A binder for this site on the bacterial iron-only hydrogenase system regulator had to cover nonpolar side chains from a helix and neighbouring strands while accommodating the charged residues and backbone groups among them. Burying hydrocarbon is generally favourable, whereas taking water from a polar group is costly unless a new partner replaces it.

Target sequence: MEQDEMDSRVAVASIIVEEPDSVAELNDILHEYRDHIIGRMGLPYRERDIFIISVAMDGPQSVISAMTGKIGQLAGVSAKTAYSNV

Starting nanobody (VHH) sequence: ELQLVESGGGLVQAGGSLTVSCAASGRLDYVWLLGWSRQAPGKERELVAGIFGKGRTLYADTVKGRFTISRDNAKNTLYLQMNSLKPEDTAMYYCAAIMTDGNYEIELYWGQGTQVTVSG

Co-folded model of the target and the binder:
């Protein structure tokens, strides 16, 4: 736990939402991890009926991976994460 | 600001039909999906039907074939036609929107709800 805090990373999670039923649970997950979210942006893309979300994070890699793992298990939601080198 | 006002709820016999309406006004330009959610006592809220900007619809399996969602873009009004109603359809029905807010965050908005009660 203390070691994870010392190993904090900066990351961007890219999230694609195709299933509206998953949005409430997605927001609950984002709220759960809010202390590690430094910014987020979401836009509907009506041409393809998807919602695109980008989430900037700062925290232990285990915490970032836990959030994106939970999100990626939601029906019709995919997530990928890019980590900074710093 | 987005406003959603439901009407048309009431008491209906099993096997009957009912149409609920939702008047939508305000910030409609960032809406991804308009739809209907419902919540029965002691149960979680569930999305029942939705319609995307291009007109594609979706339905919960429990209502497929019985409920029809439609909208009138000139009046900014969303409709849910409910046929072959069952007692388990008894719930508060909420007009719902999934959209981006002014801070570009995904948000769910709901109206105040309209009660549908199916007896028999």
């Amino acid at each position: 736990m203390e070691q994870d805090e010392m190993d904090s990373r900066v990351a961007v999670a890219s999230i694609i939402v195709e299933e509206p039923d998953s949005v409430a649970e997605l927001n609950d997950i984002l709220h759960e991890y809010r202390d590690h979210i430094i910014g987020r942006m979401g836009l509907p893309y009506r041409e393809r009926d998807i919602f695109i979300i980008s989430v900037a994070m700062d925290g232990p890699q285990s915490v970032i991976s836990a959030m994106t793992g939970k999100i990626g298990q939601l029906a019709g939601v995919s997530a990928k994460t890019a980590y900074s080198n710093v | 600001e987005l406003q959603l006002v439901e009407s048309g709820g009431g008491l209906v016999q099993a096997g009957g039909s009912l149409t609920v309406s939702c008047a939508a006004s305000g910030r409609l330009d960032y809406v991804w999906l308009l739809g209907w959610s419902r919540q029965a006592p002691g149960k979680e809220r569930e999305l029942v039907a939705g319609i995307f900007g291009k007109g594609r619809t979706l339905y919960a399996d429990t209502v497929k074939g019985r409920f029809t969602i439609s909208r009138d873009n000139a009046k900014n009004t969303l409709y849910l036609q409910m046929n072959s109603l069952k007692p388990e359809d008894t719930a508060m029905y909420y007009c719902a929107a999934i959209m981006t807010d002014g801070n570009y965050e995904i948000e769910l908005y709901w109206g105040q709800g309209t009660q549908v009660t199916v007896s028999g």

All structures and binding effects described here came from prediction, and none was measured. Numbering is sequential along each chain and follows no antibody scheme.

In the starting model, binder Trp32 in CDR1 lay among target Val17, Pro20, Pro44 and residues 49 to 51. CDR2 approached the target's acidic Glu47 and Asp49, while CDR3 spanned helix and strands. Each candidate carried substitutions in the binder and was compared with the baseline, the best design up to that point.

## Candidate 1

Arg56His, Ile98Leu and Glu105Val together reduced predicted binding. The original residues had supplied, respectively, a salt bridge to target Asp49, packing against target Pro20 and Val23, and contact with target Arg40. The variant could not be placed reliably, so its contacts were unknown, and no single substitution could be blamed.

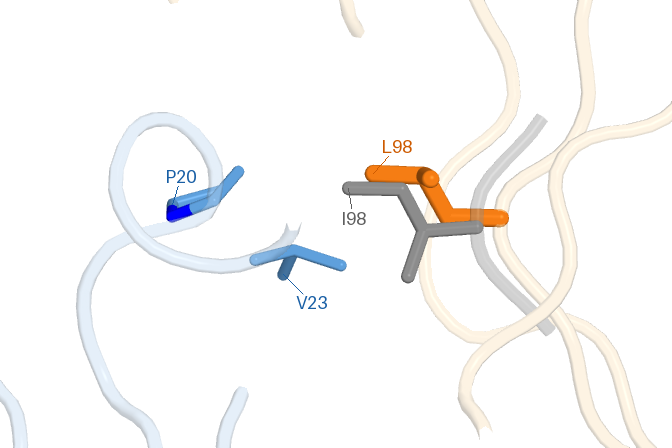
Ile98Leu beside target Pro20 and Val23, with the old side chain gray, the new one orange and target residues blue. Here and below, any dashes link polar atoms that lie close in one sampled model; only those that persist from model to model count as bonds in the text.

## Candidate 2

Ile106Asn in CDR3 ranked lower than the starting design. Isoleucine had rested against target Val23, Phe51 and Ile53, its backbone hydrogen-bonded to target Asn27. No dependable pose emerged for the variant, but a polar amide was probably a poor match for that hydrophobic cluster.

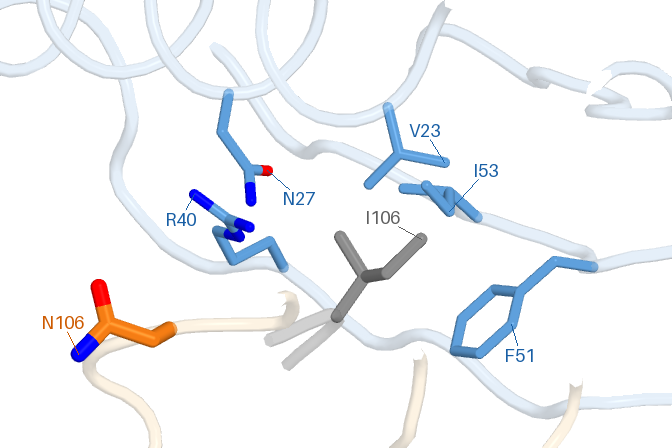
Ile106Asn, laid onto the earlier design's pose, with target Val23, Asn27, Arg40, Phe51 and Ile53.

## Candidate 3

With Lys54Met and Arg56Pro in CDR2, predicted binding was weaker. Methionine lay against target Arg46 where lysine had met target Glu47, and proline only grazed target Asp49, formerly the arginine's salt-bridge partner. Removing two positive charges beside acidic residues was a plausible cause, although proline might also have strained the loop.

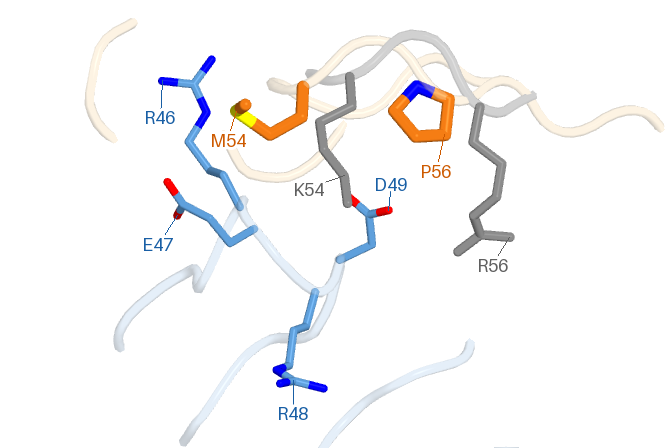
Lys54Met and Arg56Pro with target Arg46, Glu47, Arg48 and Asp49.

## Candidate 4

Val31Tyr in CDR1 improved predicted binding and was carried forward. Valine's backbone had hydrogen-bonded to target Arg46, whereas tyrosine made no persistent contact. Elsewhere, binder Ile98 and Thr100 gained packing against target Phe51, while Thr100 lost its hydrogen bond to target Gly42 and binder Tyr104 left target Met41. The benefit may therefore have been indirect.

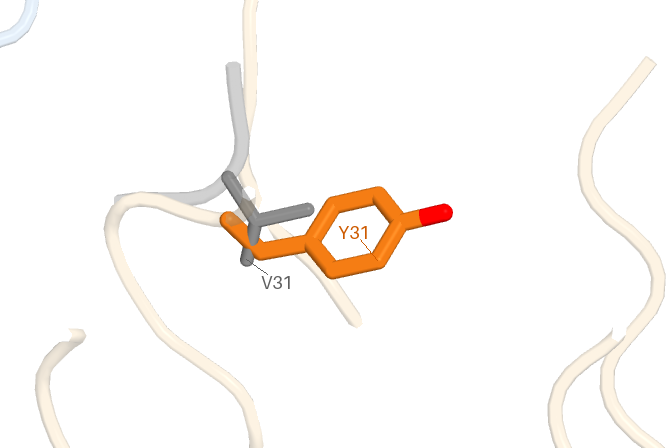
Val31Tyr, with no target residue near enough to draw.

## Candidate 5

Met99Lys in CDR3 ranked far below the new baseline. Both side chains made only marginal contact with target Phe51. The substitution put a charge near a nonpolar surface, but the contacts did not explain so large a loss.

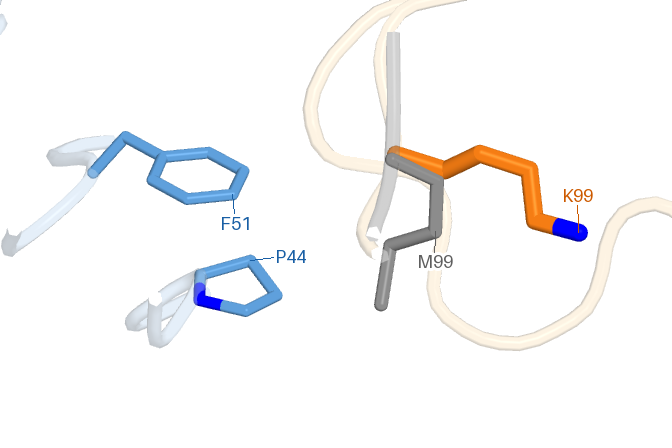
Met99Lys near target Pro44 and Phe51.

## Candidate 6

Predicted binding was much weaker with Tyr31Ile. Isoleucine, branched like the original valine, restored the backbone hydrogen bond to target Arg46. CDR3 also reverted, regaining its contacts with target Met41 and Gly42 as binder Ile98 and Thr100 released target Phe51. That packing may have mattered in this background, and tyrosine stayed.

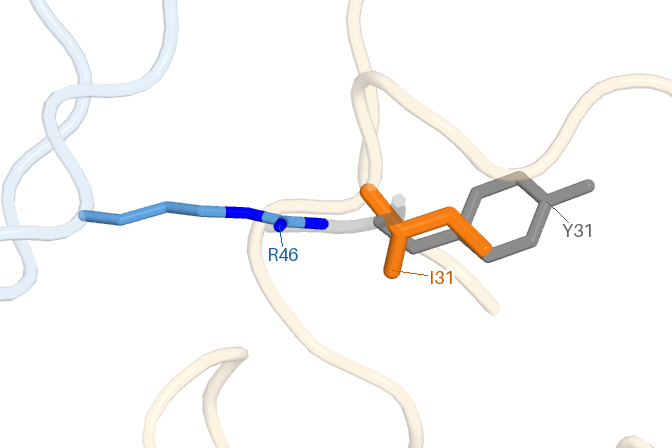
Tyr31Ile beside target Arg46.

## Candidate 7

Pairing Phe52Leu in CDR2 with Leu108Asp in CDR3 greatly reduced predicted binding. Position 52 kept contact with target Asp49 but lost target Pro20. At position 108, leucine had covered target Val23 and Ala24, whereas aspartate scarcely reached target Ala24 and Asn27. Binder Trp32 also lost its hydrogen bond to the backbone of target Ile50. Poorer nonpolar coverage of the helix was a likely cause, though the two substitutions were not separated.

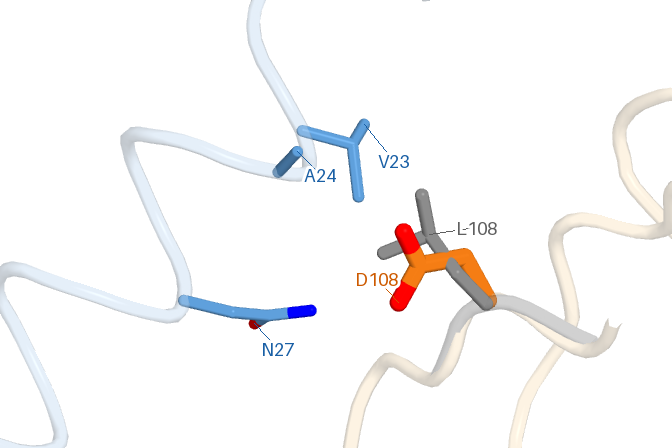
Leu108Asp with target Val23, Ala24 and Asn27.

## Candidate 8

Leu33Phe in CDR1 ranked higher and joined Tyr31 in the baseline. Leucine and phenylalanine both contacted target Pro20, so no new partner accounted for the gain. Aromatic faces often stack favourably on proline rings, which suggested a better version of the same contact.

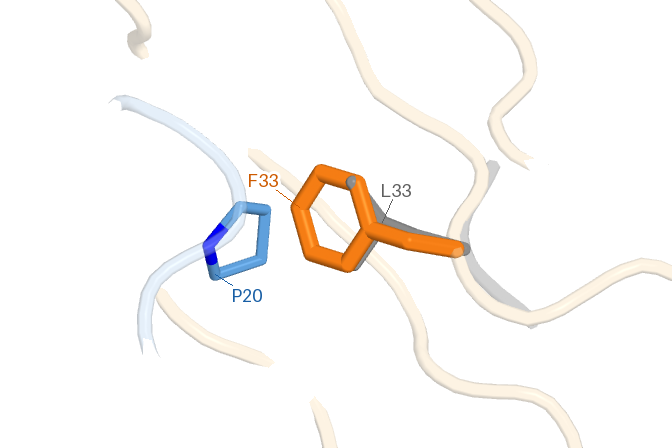
Leu33Phe beside target Pro20.

## Candidate 9

Gly53Ala, Thr100Ala and Asp101Asn gave stronger predicted binding, and all three were retained. In CDR2, Ala53 packed against target Arg46 in place of glycine's backbone hydrogen bond. In CDR3, Ala100 only brushed target Gly42, Pro44 and Phe51, where threonine had rested on the latter two. Position 101 had no lasting contact in either form. The gain could be assigned only to the group.

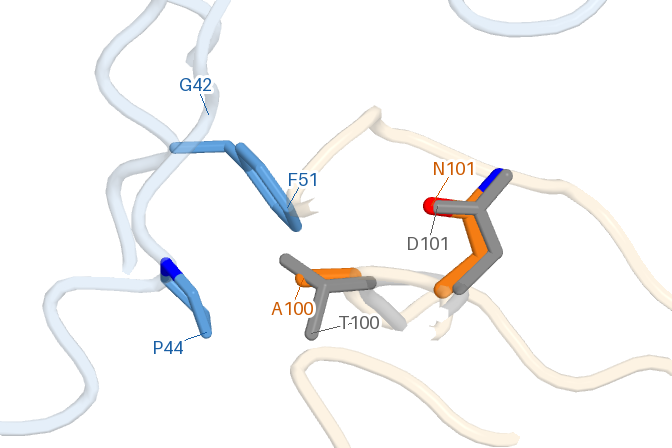
Thr100Ala and Asp101Asn with target Gly42, Pro44 and Phe51.

## Candidate 10

Ile106Trp sharply reduced predicted binding. Tryptophan still met target Val23, Phe51 and Ile53 and reached target Leu26 and Leu30, but the backbone hydrogen bond to target Asn27 gave way to packing. Binder Glu105 also lost the packing and salt bridge it made with target Arg40 in this baseline. The bulky ring probably displaced the loop, costing more than the added contacts returned.

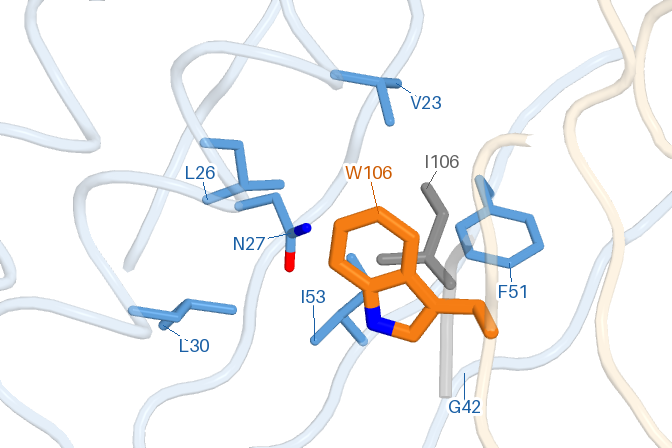
Ile106Trp among target Val23, Leu26, Asn27, Leu30, Phe51 and Ile53.

## Candidate 11

The candidate carrying Ile98Phe ranked far lower. Phenylalanine retained target Pro20 and Val23 but lost target Phe51. Among other shifts, binder Phe52 left target Pro20 as framework Leu47 moved onto it, and the backbone hydrogen bond to target Arg46, by then held by binder Tyr31, passed to Tyr30. These changes suggested that the ring was too large for the space.

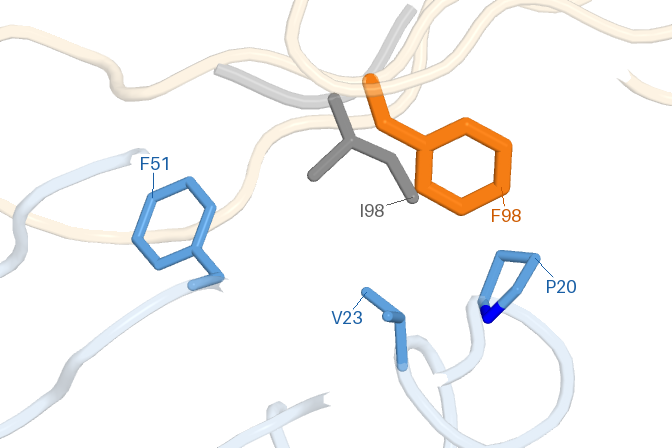
Ile98Phe with target Pro20, Val23 and Phe51.

## Candidate 12

Gly102Pro left predicted binding essentially unchanged and was not adopted. Neither residue engaged the target consistently, and this part of CDR3 apparently tolerated a stiffer backbone. The salt bridge between binder Glu105 and target Arg40 disappeared without evident cost.

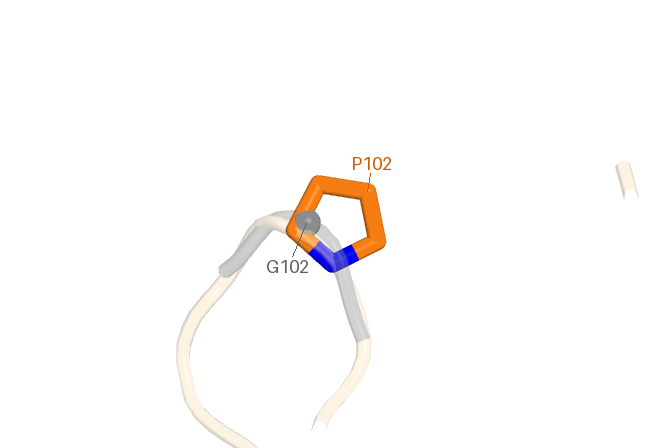
Gly102Pro, with no target residue within drawing range.

## Candidate 13

Tyr31Ala with Tyr104Phe ranked about level with the baseline, which was kept. Alanine made only slight contact with target Arg46 in place of tyrosine's backbone hydrogen bond. Binder Phe104 preserved the main-chain hydrogen bond with target Gly42, which needed no side-chain hydroxyl. Binder Ala100 gained packing against target Pro44, while Leu58 left target Pro20 and Glu105 lost its salt bridge. Neither tyrosine appeared indispensable in this setting.

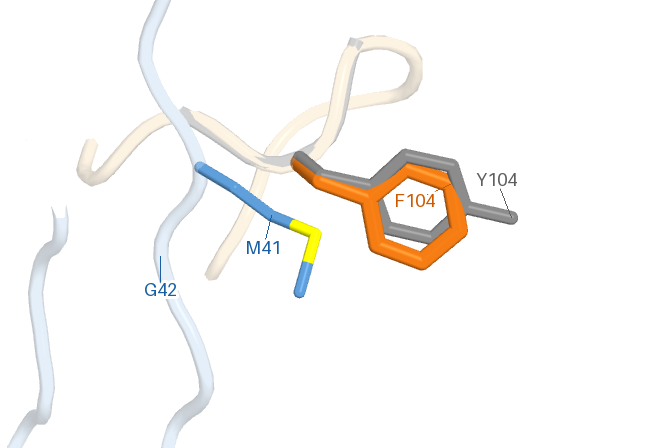
Tyr104Phe beside target Met41 and Gly42.

## Candidate 14

Ile98Asn made predicted binding far weaker. Isoleucine had bridged target Pro20, Val23 and Phe51, and the variant yielded no trustworthy complex. Taken with the phenylalanine result, this implied that the position needed both hydrocarbon character and moderate size.

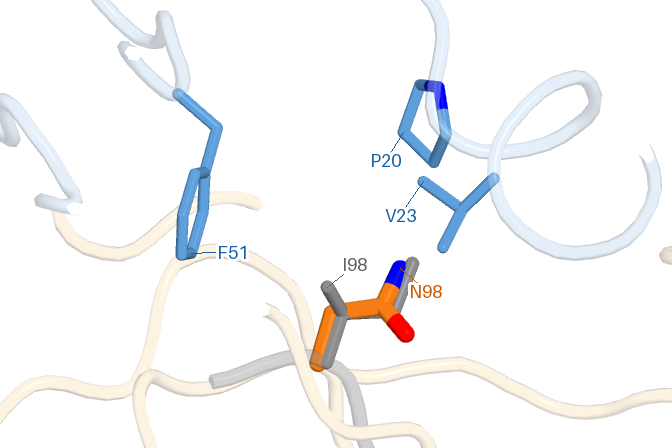
Ile98Asn with target Pro20, Val23 and Phe51.

## Candidate 15

The reversion Ala100Thr produced no appreciable change in predicted binding, and alanine remained. Threonine settled against target Gly42 and Phe51, which alanine had only skimmed. Among other adjustments, binder Met99 gained target Pro44 and binder Trp32 lost target Val17. Thr100Ala was thus unlikely to have driven the gain in candidate 9.

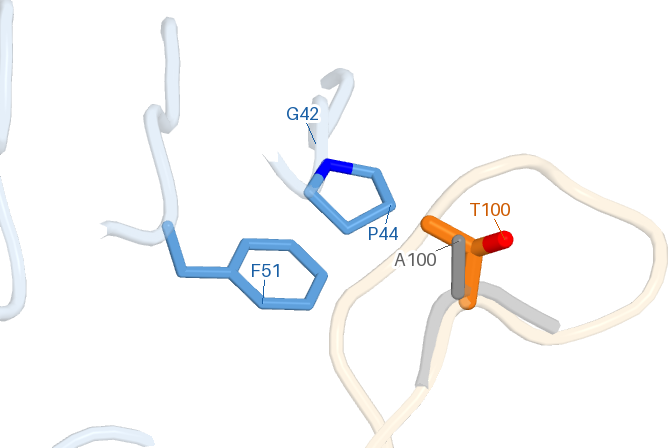
Ala100Thr near target Gly42, Pro44 and Phe51.

## Candidate 16

With Ala53Tyr, predicted binding was about the same, and the baseline stood. Both residues lay against target Arg46, while binder Glu105 again lost its salt bridge. Position 53 seemed to have room for a ring, but the ring found no additional partner.

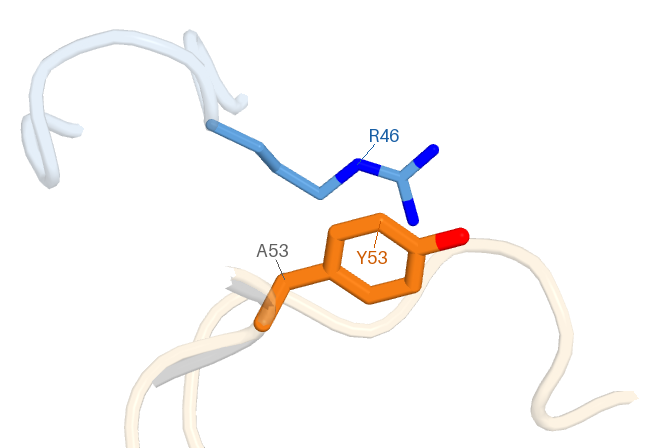
Ala53Tyr beside target Arg46.

## Candidate 17

Asp29Asn in CDR1 and Leu58Thr in CDR2 together ranked on a par with the baseline and were not retained. Position 29 gave up a backbone hydrogen bond to target Arg46, and position 58 its packing against target Pro20. Neither replacement made a stable contact, so both interactions were probably peripheral.

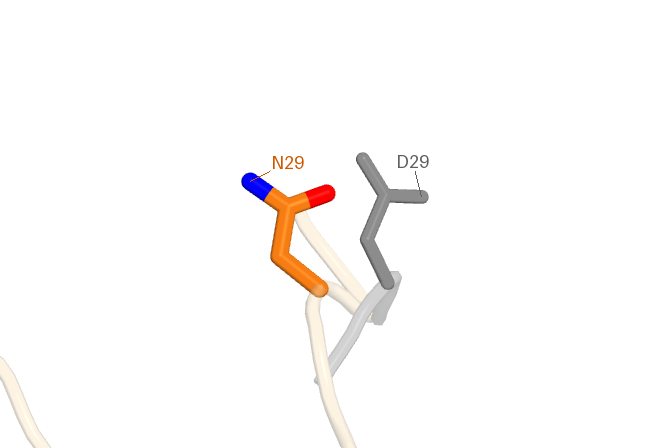
Asp29Asn, with no target residue close enough to show.

## Candidate 18

Combining Tyr31Ile and Met99Lys improved predicted binding, and both were kept. Their own contacts were unaltered: a backbone hydrogen bond to target Arg46 and a glancing approach to target Phe51, respectively. However, binder Tyr30 gained packing against target Leu43 and Pro44, and binder Trp32 added a hydrogen bond to the backbone of target Asp49, while binder Ile98 lost target Phe51.

Each substitution alone had ranked far lower on an earlier baseline. The reversal could have reflected cooperation between them or the intervening changes at positions 33, 53, 100 and 101, and the candidates did not distinguish these explanations.

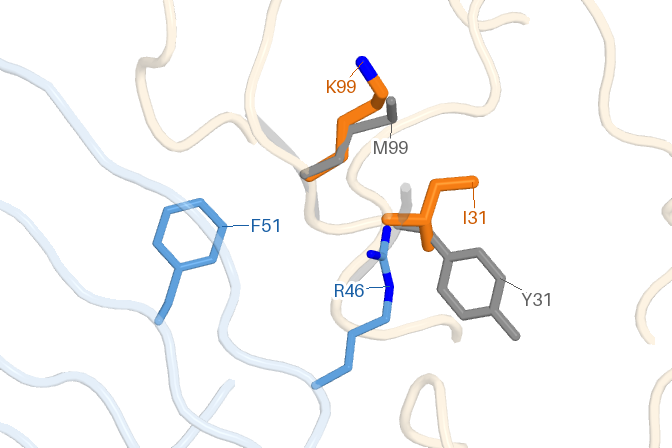
Tyr31Ile and Met99Lys with target Arg46 and Phe51.

## The resulting interface

Candidate 18 was the best design overall and ranked far above the start, with a confidently predicted interface. It differed from the start by Val31Ile, Leu33Phe, Gly53Ala, Met99Lys, Thr100Ala and Asp101Asn.

Final sequence: ELQLVESGGGLVQAGGSLTVSCAASGRLDYIWFLGWSRQAPGKERELVAGIFAKGRTLYADTVKGRFTISRDNAKNTLYLQMNSLKPEDTAMYYCAAIKANGNYEIELYWGQGTQVTVSG

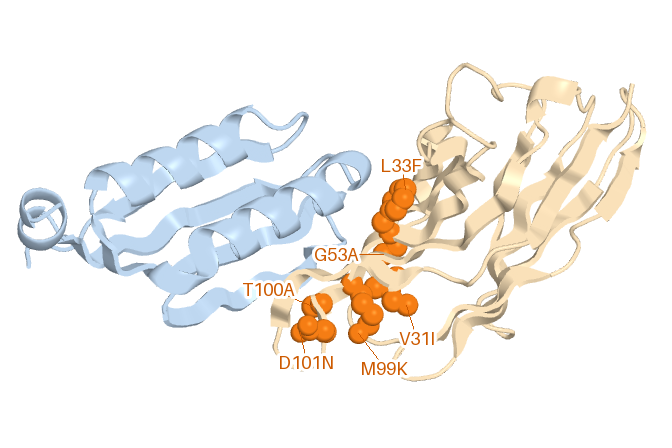
The final complex, with the target pale blue, the binder pale orange and side chains differing from the start as orange spheres.

The predictions favoured a closely fitted nonpolar surface over target Pro20, Val23, Phe51 and Ile53. On the binder, this meant aromatic rings at positions 33 and 52 around the proline, medium-sized aliphatic side chains at 98 and 106, and leucine at 108, although 52 and 108 were tested only together. Binder Trp32 made extensive contacts but was never varied.

Around this core, the favoured design matched charges, pairing binder Lys54 and Arg56 with target Glu47 and Asp49, and used backbone hydrogen bonds from positions 31, 104 and 106 to target Arg46, Gly42 and Asn27. The salt bridge from binder Glu105 appeared dispensable. Binder positions 53, 100 and 102 tolerated the alternatives tried, whereas preferences at 31 and 99 depended on the surrounding sequence. The predictions argued against polar or bulky aromatic residues at 98 and 106, and against combinations that stripped positive charge from CDR2 or uncovered the target's helix.